The surface covered by this nanobody lay on a flavin reductase family protein from Actinomycetes, where a short helix and nearby loops sat beside a stretch of β-strand. The helix carried mostly polar and basic side chains, while the strand mixed acidic, small and hydrophobic ones.

Target sequence: MRERADAPTDRGYRTTMGLFATGVTVITVGDGRVRHGMTASAVMSVSLRPPLLAVAVDTRAYTNQMIRRAGHFTVNVLAEGQEQVALRFARAMAREAELFGPDPSPTGATGDPLLPHTLAHLCCELASAYEEGDHILYVGRVTALWRADDPRPPLIFNRGRFCSTNCRVCITRLDPTEALCALIEG

Starting nanobody (VHH) sequence: QVQLQESGGGLVQAGGSLRLTCALSERTLGILVLGWFRQPPGKEREFVASLLYNNGNTHYTDSVKGRFTISRDNAENTLYLQMNSLKTEDTAVYYCAASNRTRPTLIEYFVYWGQGTQVTVSS

Predicted complex (target, then binder):
Amino acid sequence: MRERADAPTDRGYRTTMGLFATGVTVITVGDGRVRHGMTASAVMSVSLRPPLLAVAVDTRAYTNQMIRRAGHFTVNVLAEGQEQVALRFARAMAREAELFGPDPSPTGATGDPLLPHTLAHLCCELASAYEEGDHILYVGRVTALWRADDPRPPLIFNRGRFCSTNCRVCITRLDPTEALCALIEG
Amino acid sequence: QVQLQESGGGLVQAGGSLRLTCALSERTLGILVLGWFRQPPGKEREFVASLLYNNGNTHYTDSVKGRFTISRDNAENTLYLQMNSLKTEDTAVYYCAASNRTRPTLIEYFVYWGQGTQVTVSS
Repeated sequence: MRERADAPTDRGYRTTMGLFATGVTVITVGDGRVRHGMTASAVMSVSLRPPLLAVAVDTRAYTNQMIRRAGHFTVNVLAEGQEQVALRFARAMAREAELFGPDPSPTGATGDPLLPHTLAHLCCELASAYEEGDHILYVGRVTALWRADDPRPPLIFNRGRFCSTNCRVCITRLDPTEALCALIEG
Repeated sequence: QVQLQESGGGLVQAGGSLRLTCALSERTLGILVLGWFRQPPGKEREFVASLLYNNGNTHYTDSVKGRFTISRDNAENTLYLQMNSLKTEDTAVYYCAASNRTRPTLIEYFVYWGQGTQVTVSS
């Protein structure tokens, strides 16, 4: 007997997709006057040559106006322990002072604010946009990147909860032929 | 999906002015460039003007620089083409178009099109 599949309800879809563990990022954008950012887990590598990534942003987010006006954005990859950063940038309608405080942010190559203590950031020029359902899929051309020199585990989102990787799982080496999985990502 | 509807075309004497309007059916976050193209009688569709959504920068084909002005009203979700000092060679069907890419002049990147409005310039 085949297992019965459920029709997708909103809750059913979110619960099912939650089984797919993701990293956690904050998308930041600045136009030289105003800073903004939002937490995002819908980030993917698209291409190696040229280096492209994609992010999905809710159509109602103010972040859309900022990305479109600026023509660039930065993906900040969060580490374990940055759960409060993720929660802060997940708040709808949060004001700049609530997100960043009063002090200036350092900026990356594209002029976007950088978040402190992250694992990495990827600075992007906006290349294309695709409105799909209740999200915009932005394709960004990566023009600069940076990664921290420390071994902190990534912040993970899975089953509606923040978690992190187990170091013993990370020690499992891939067969050299399995290294080709990076080509599939792009 | 976004729909584009042009209006404001018609018959005008050379040296005259005309303002084209393009209504977008809804504010769309996937549009990065708005533009006007035209198809003169017996010719292929050609670029006229475009406007980048992010910074408002405009681009014009050489034959219309100084005479045509592209602009938009974000609150009304409307694109305009103000055409002054019209010449008989401006006679064409004018199309409103939109692109989801940041390259502002290449016709192949415009993915949404209106049905066109006729502009006829008589001597």

Residues were numbered sequentially along each chain, without an antibody numbering scheme. On the target, the helical part included N64, Q65 and R68 to A70, with T59 and G71 in loops. The strand ran from E125 to E131, and I136, Y138 and R141 added further strand surface.

Every structure and every effect on binding described here came from computation, not experiment. Each mutant was made from the current lead, the best design up to that point, and compared with it. The first lead was the starting nanobody, which could not be placed on the target with confidence.

## Mutant 1: N54S

With the starting design as the baseline, N54S in CDR2 raised predicted affinity for the target. The binder now had a credible pose, in which S54 just grazed target R68, R69, A70 and G71, where the helix gave way to a loop. Serine is shorter than asparagine but still polar, so it may have let CDR2 settle more easily against the end of the helix. With no reliable earlier pose, the old and new contacts could not be compared. The edit was carried forward.

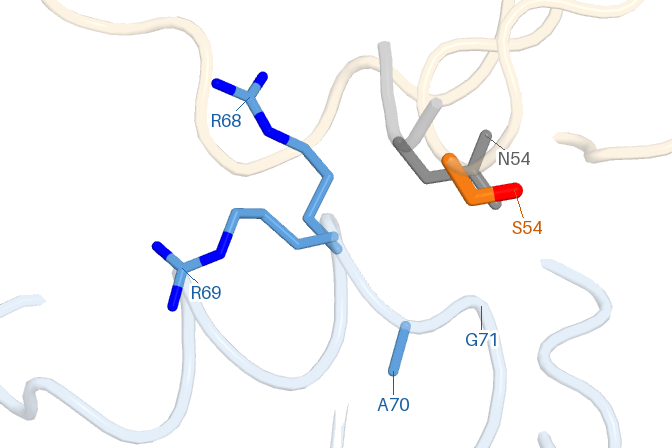
N54S beside target R68, R69, A70 and G71, with the old side chain in gray, the new one in orange and target residues in blue. Here and below, any dashes link polar atoms that lie close in one sampled model; only those that persist from model to model count as bonds in the text.

## Mutant 2: G30S

The next edit was G30S, in CDR1. Relative to the current lead, the predicted affinity of this binder was raised. Binder G30 had only brushed target A129, whereas S30 rested against both A129 and E131 on the strand. A small side chain plausibly filled space that glycine had left empty, and replacing glycine may also have made the loop less flexible. S30 joined S54 in the lead.

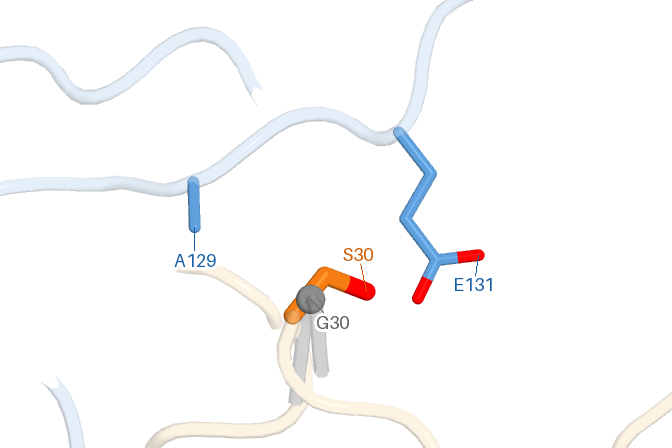
G30S shown with target A129 and E131.

## Mutant 3: T102S

Against the target, the T102S mutant was predicted to perform worse than the current lead. Binder T102, in CDR3, hydrogen-bonded to the backbone of target L126 and A127, paired its own backbone with A127, and lay against L126. Serine preserved the hydrogen bonding but lost the packing, as might be expected from removing threonine's methyl group.

Elsewhere, binder Y53 gained a hydrogen bond to target R68, and binder R103 no longer sat close to the like charge of target R141. Neither apparent benefit made up the difference, which suggested that the methyl mattered. T102 was retained.

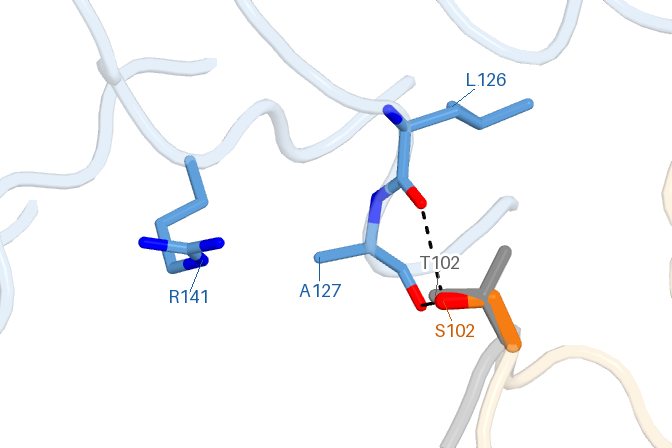
T102S shown with target L126, A127 and R141.

## Mutant 4: S54N

The S54N mutant showed poorer predicted binding. This edit restored the original asparagine, now in a binder carrying S30. Where S54 had skimmed the end of the target helix, N54 pressed against R69 and G71. Binder S30 gained packing on target Y130 and binder Y53 a hydrogen bond to target R68, but binder T102 lost its packing on target L126. Closer contact in CDR2 may therefore have come at the expense of the fit in CDR3. The result agreed with the first mutant, and serine stayed.

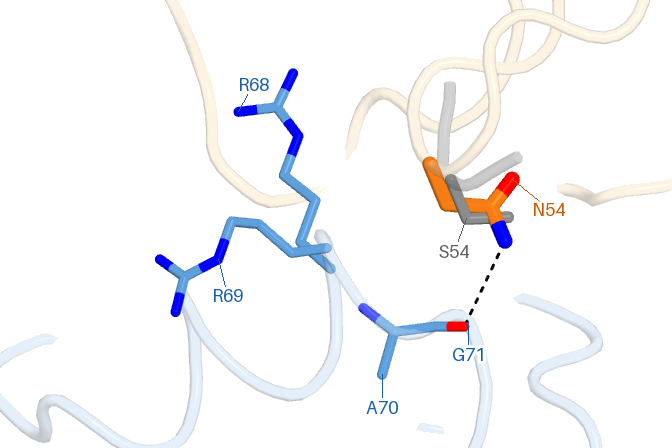
S54N shown with target R68, R69, A70 and G71.

## Mutant 5: L32F

Predicted binding after L32F was much weaker. In the lead, this CDR1 leucine nestled against target L126, S128 and A129, supplying a hydrophobic contact along the strand. With phenylalanine, the binder had no dependable pose at all. Both residues are nonpolar, so the likelier problem was shape: a larger, rigid ring may not have fitted where the branched leucine did. The edit was dropped.

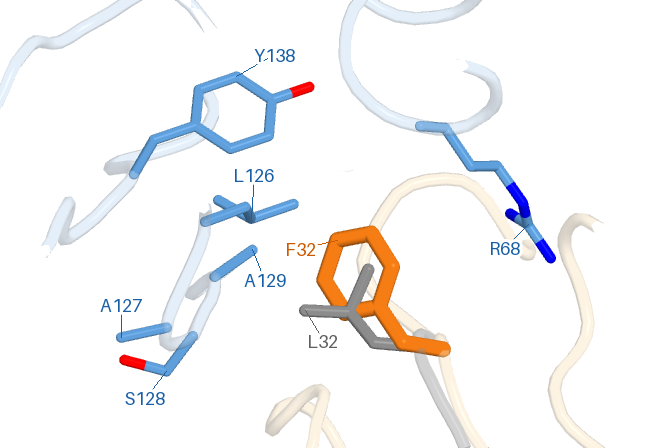
L32F shown with target R68, L126, A127, S128, A129 and Y138.

## Mutant 6: R103Y

With the current lead as the baseline, R103Y lowered predicted affinity. Binder R103, in CDR3, formed a salt bridge with target E125 and lay against target R141, despite their shared positive charge. Tyrosine made no lasting contact with the target, and neighboring binder T102 lost its packing on target L126. The salt bridge and packing were apparently worth more than relief from any repulsion by R141. The lead kept its arginine.

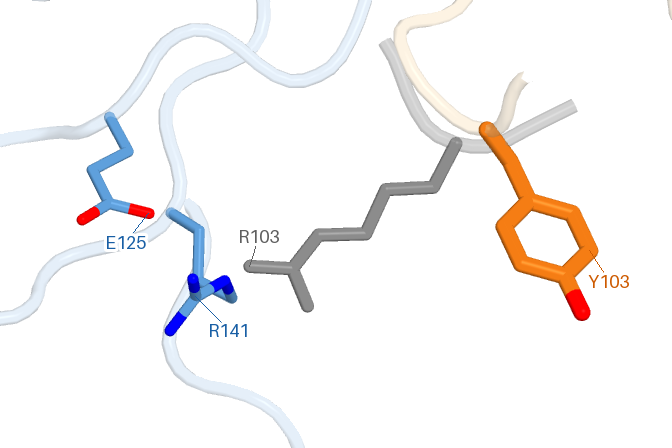
R103Y shown with target E125 and R141.

## Mutant 7: L32A

Position 32 changed again with L32A. Relative to the current lead, predicted affinity fell sharply. Leucine's packing on target L126, S128 and A129 gave way to a complex that could not be modelled with confidence. Alanine was probably too short to reach across that surface. Taken with L32F, the result pointed to a site that needed a hydrophobic side chain of closely matched size, and L32 remained.

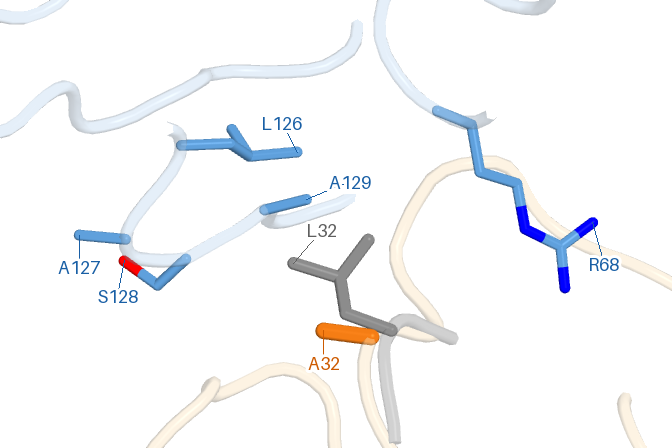
L32A, laid onto the earlier design's pose, shown with target R68, L126, A127, S128 and A129.

## Mutant 8: Y53F

Against the target, the Y53F mutant was predicted to perform on par with the current lead. Binder Y53, in CDR2, lay against target R68, and phenylalanine did the same. Aromatic rings often pair well with arginine, whose flat, charged end and aliphatic stem both offer packing surface. The tyrosine hydroxyl seemed to contribute little here. With no clear gain, the lead kept Y53.

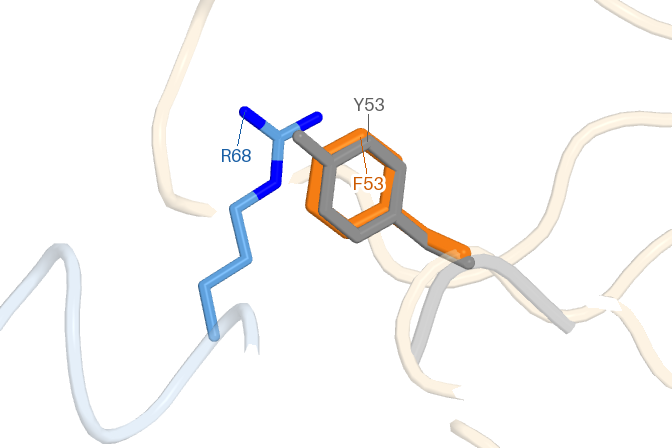
Y53F shown with target R68.

## Mutant 9: I31Q

The I31Q mutant showed far poorer predicted binding. Binder I31, in CDR1, had hydrogen-bonded to target R68 through its backbone, and with glutamine no reliable pose emerged. That contact alone did not explain the loss, since glutamine has the same backbone groups. One possibility was that the branched, hydrophobic isoleucine held CDR1 in the shape needed to meet R68. The edit was not kept.

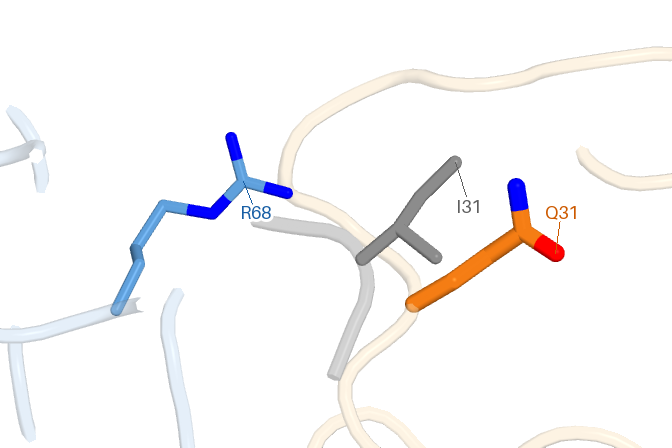
I31Q shown with target R68.

## Mutant 10: Y53W

Predicted binding after Y53W was about the same. Tryptophan rested on target R68 just as tyrosine had, and its larger ring found no new partner. Position 53 thus accepted each aromatic residue tried, although whether it required a ring was never tested. The lead was unchanged.

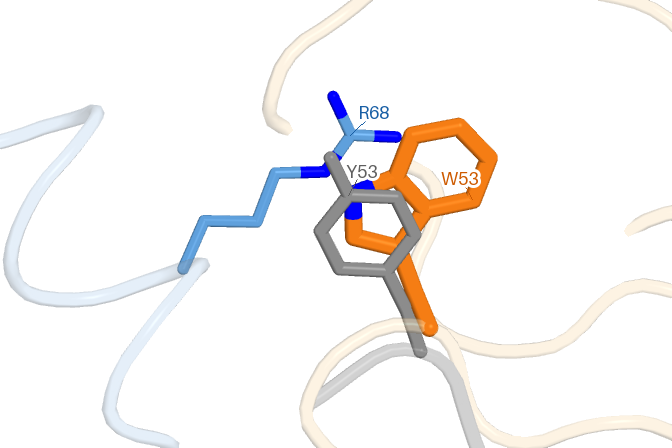
Y53W shown with target R68.

## Mutant 11: S54W

With the current lead as the baseline, S54W greatly lowered predicted affinity. In place of serine's light touch, tryptophan packed against target R69, A70 and G71. CDR1 contacts changed as well: binder L29 gained packing on target T59 and binder S30 on target Y130, while binder T28 lost its backbone hydrogen bond to target R68. The bulky ring may have pushed the binder out of its preferred seating, at a cost that the added contacts could not repay. S54 was retained.

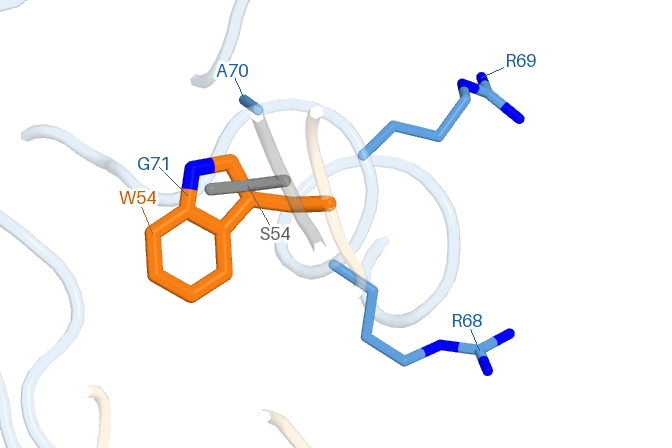
S54W shown with target R68, R69, A70 and G71.

## Mutant 12: R103P

Next came R103P. Relative to the current lead, the predicted affinity of this binder was lowered. Proline had no persistent target contact, so the salt bridge to target E125 and the packing on target R141 disappeared. Binder T102 also lost its packing on target L126, and binder I31 its backbone hydrogen bond to target R68. Proline may have constrained CDR3, but the loss shared with R103Y offered a simpler explanation: neither replacement could pair with E125. R103 stayed.

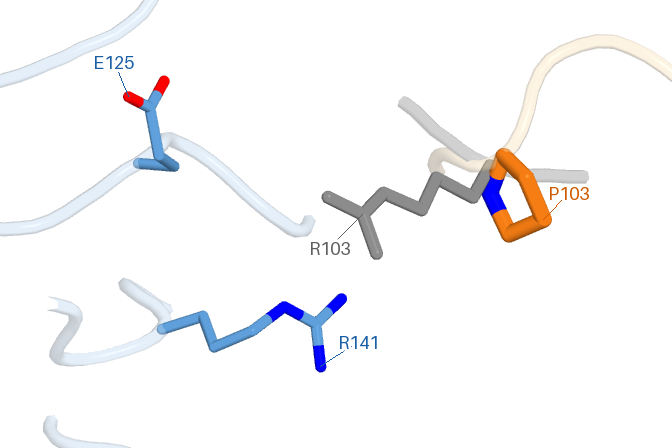
R103P shown with target E125 and R141.

## Mutant 13: L29W

Against the target, the L29W mutant was predicted to perform better than the current lead. Binder L29, in CDR1, had packed against target N64, Q65 and I136, with a backbone hydrogen bond to target E131. Tryptophan gave up that bond but kept the packing, extended it to target R68, and hydrogen-bonded to the backbone of target T59. Nearby, binder S30 exchanged its packing on target E131 for Y130, and binder L32 gained contact with target R68.

The indole seemed well suited to this partly polar site, offering a broad face for packing and an NH for hydrogen bonding. W29 was carried forward with S30 and S54.

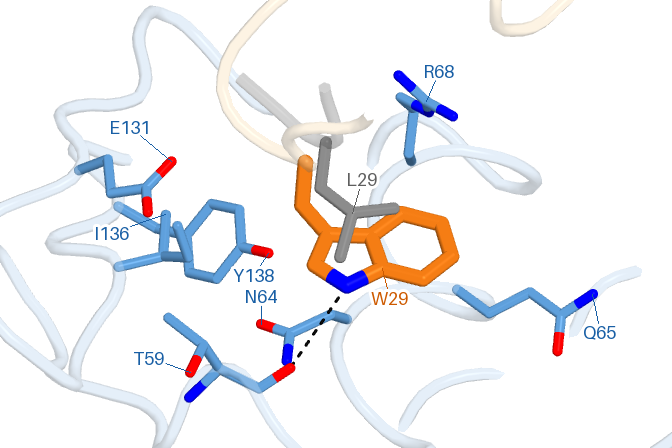
L29W shown with target T59, N64, Q65, R68, E131, I136 and Y138.

## Mutant 14: S54R

The S54R mutant showed poorer predicted binding. Unlike the lightly touching serine, arginine packed on target A70 and G71, hydrogen-bonded to the A70 backbone and reached target E125 to form a salt bridge. Binder S30 also regained contact with target E131. However, binder R103 lost its own salt bridge to E125, so the new ion pair merely replaced an existing one. As with asparagine and tryptophan, a larger residue at position 54 appeared to disturb contacts elsewhere. Serine was kept.

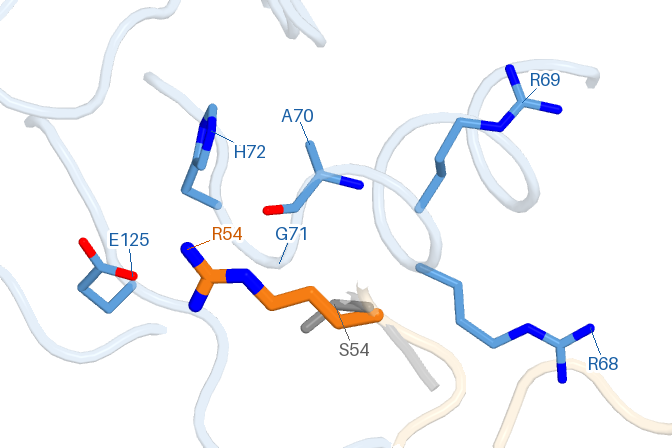
S54R shown with target R68, R69, A70, G71, H72 and E125.

## Mutant 15: R101S

Predicted binding after R101S was weaker. Binder R101, in CDR3, made only glancing contact with target A127, S128 and Y130, and serine still brushed A127 and S128. The larger changes were next door, where binder T102 lost its packing on target L126 and binder R103 its salt bridge to target E125. R101 may therefore have helped position the loop more than it gripped the target. The edit was discarded.

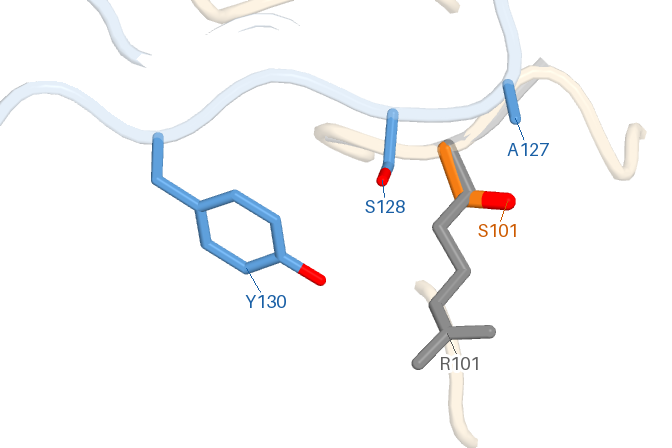
R101S shown with target A127, S128 and Y130.

## Mutant 16: T102L

With the current lead as the baseline, T102L lowered predicted affinity. Leucine kept the packing on target L126 and the backbone pairing with target A127, but it lacked a hydroxyl to hydrogen-bond to their backbone. Binder R103 also lost its salt bridge to target E125. Serine had preserved threonine's polar role and leucine its nonpolar role, and neither sufficed, suggesting that this site used both. T102 remained.

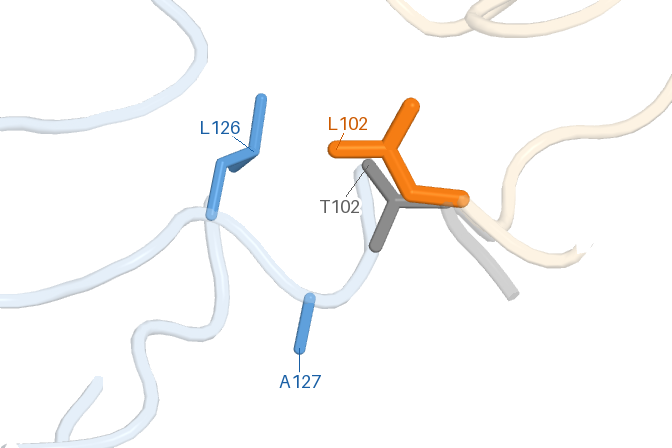
T102L shown with target L126 and A127.

## The resulting design

The best design overall carried L29W, G30S and N54S. Its predicted binding was far better than that of the starting nanobody, although the modelled interface was only moderately confident.

Final sequence: QVQLQESGGGLVQAGGSLRLTCALSERTWSILVLGWFRQPPGKEREFVASLLYSNGNTHYTDSVKGRFTISRDNAENTLYLQMNSLKTEDTAVYYCAASNRTRPTLIEYFVYWGQGTQVTVSS

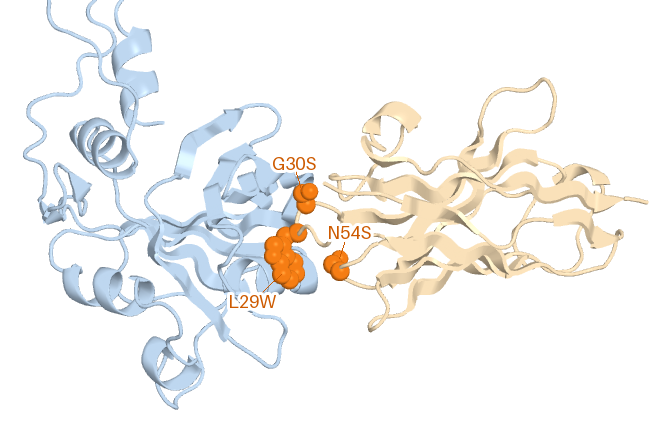
The whole final complex, with the target in pale blue, the binder in pale orange and the side chains that differ from the start as orange spheres.

## What this target wanted from a binder

The predictions favored a binder that held both the helix and the strand. On the helix, target R68 was the hub, meeting the backbone of binder T28 and I31 and the side chains of W29, L32 and Y53. In CDR1, the preferred residues were tryptophan at 29 for packing and hydrogen bonding, serine over glycine at 30, isoleucine over glutamine at 31, and a medium-sized hydrophobic leucine at 32. In CDR2, tyrosine, phenylalanine and tryptophan served about equally at 53, while 54 did best with a small serine.

Along the strand, the modelled CDR3 hydrogen-bonded to the target backbone through N100, which was never varied, and T102. The predictions favored threonine at 102 for its hydroxyl and methyl together, arginine at 103 to pair with target E125, and arginine at 101, probably as support for the loop. They argued against enlarging position 54, making 32 much larger or smaller, placing glutamine at 31, or removing the charge at 103. Added contacts were a poor guide when they came at the cost of the hold on target R68, L126 or E125.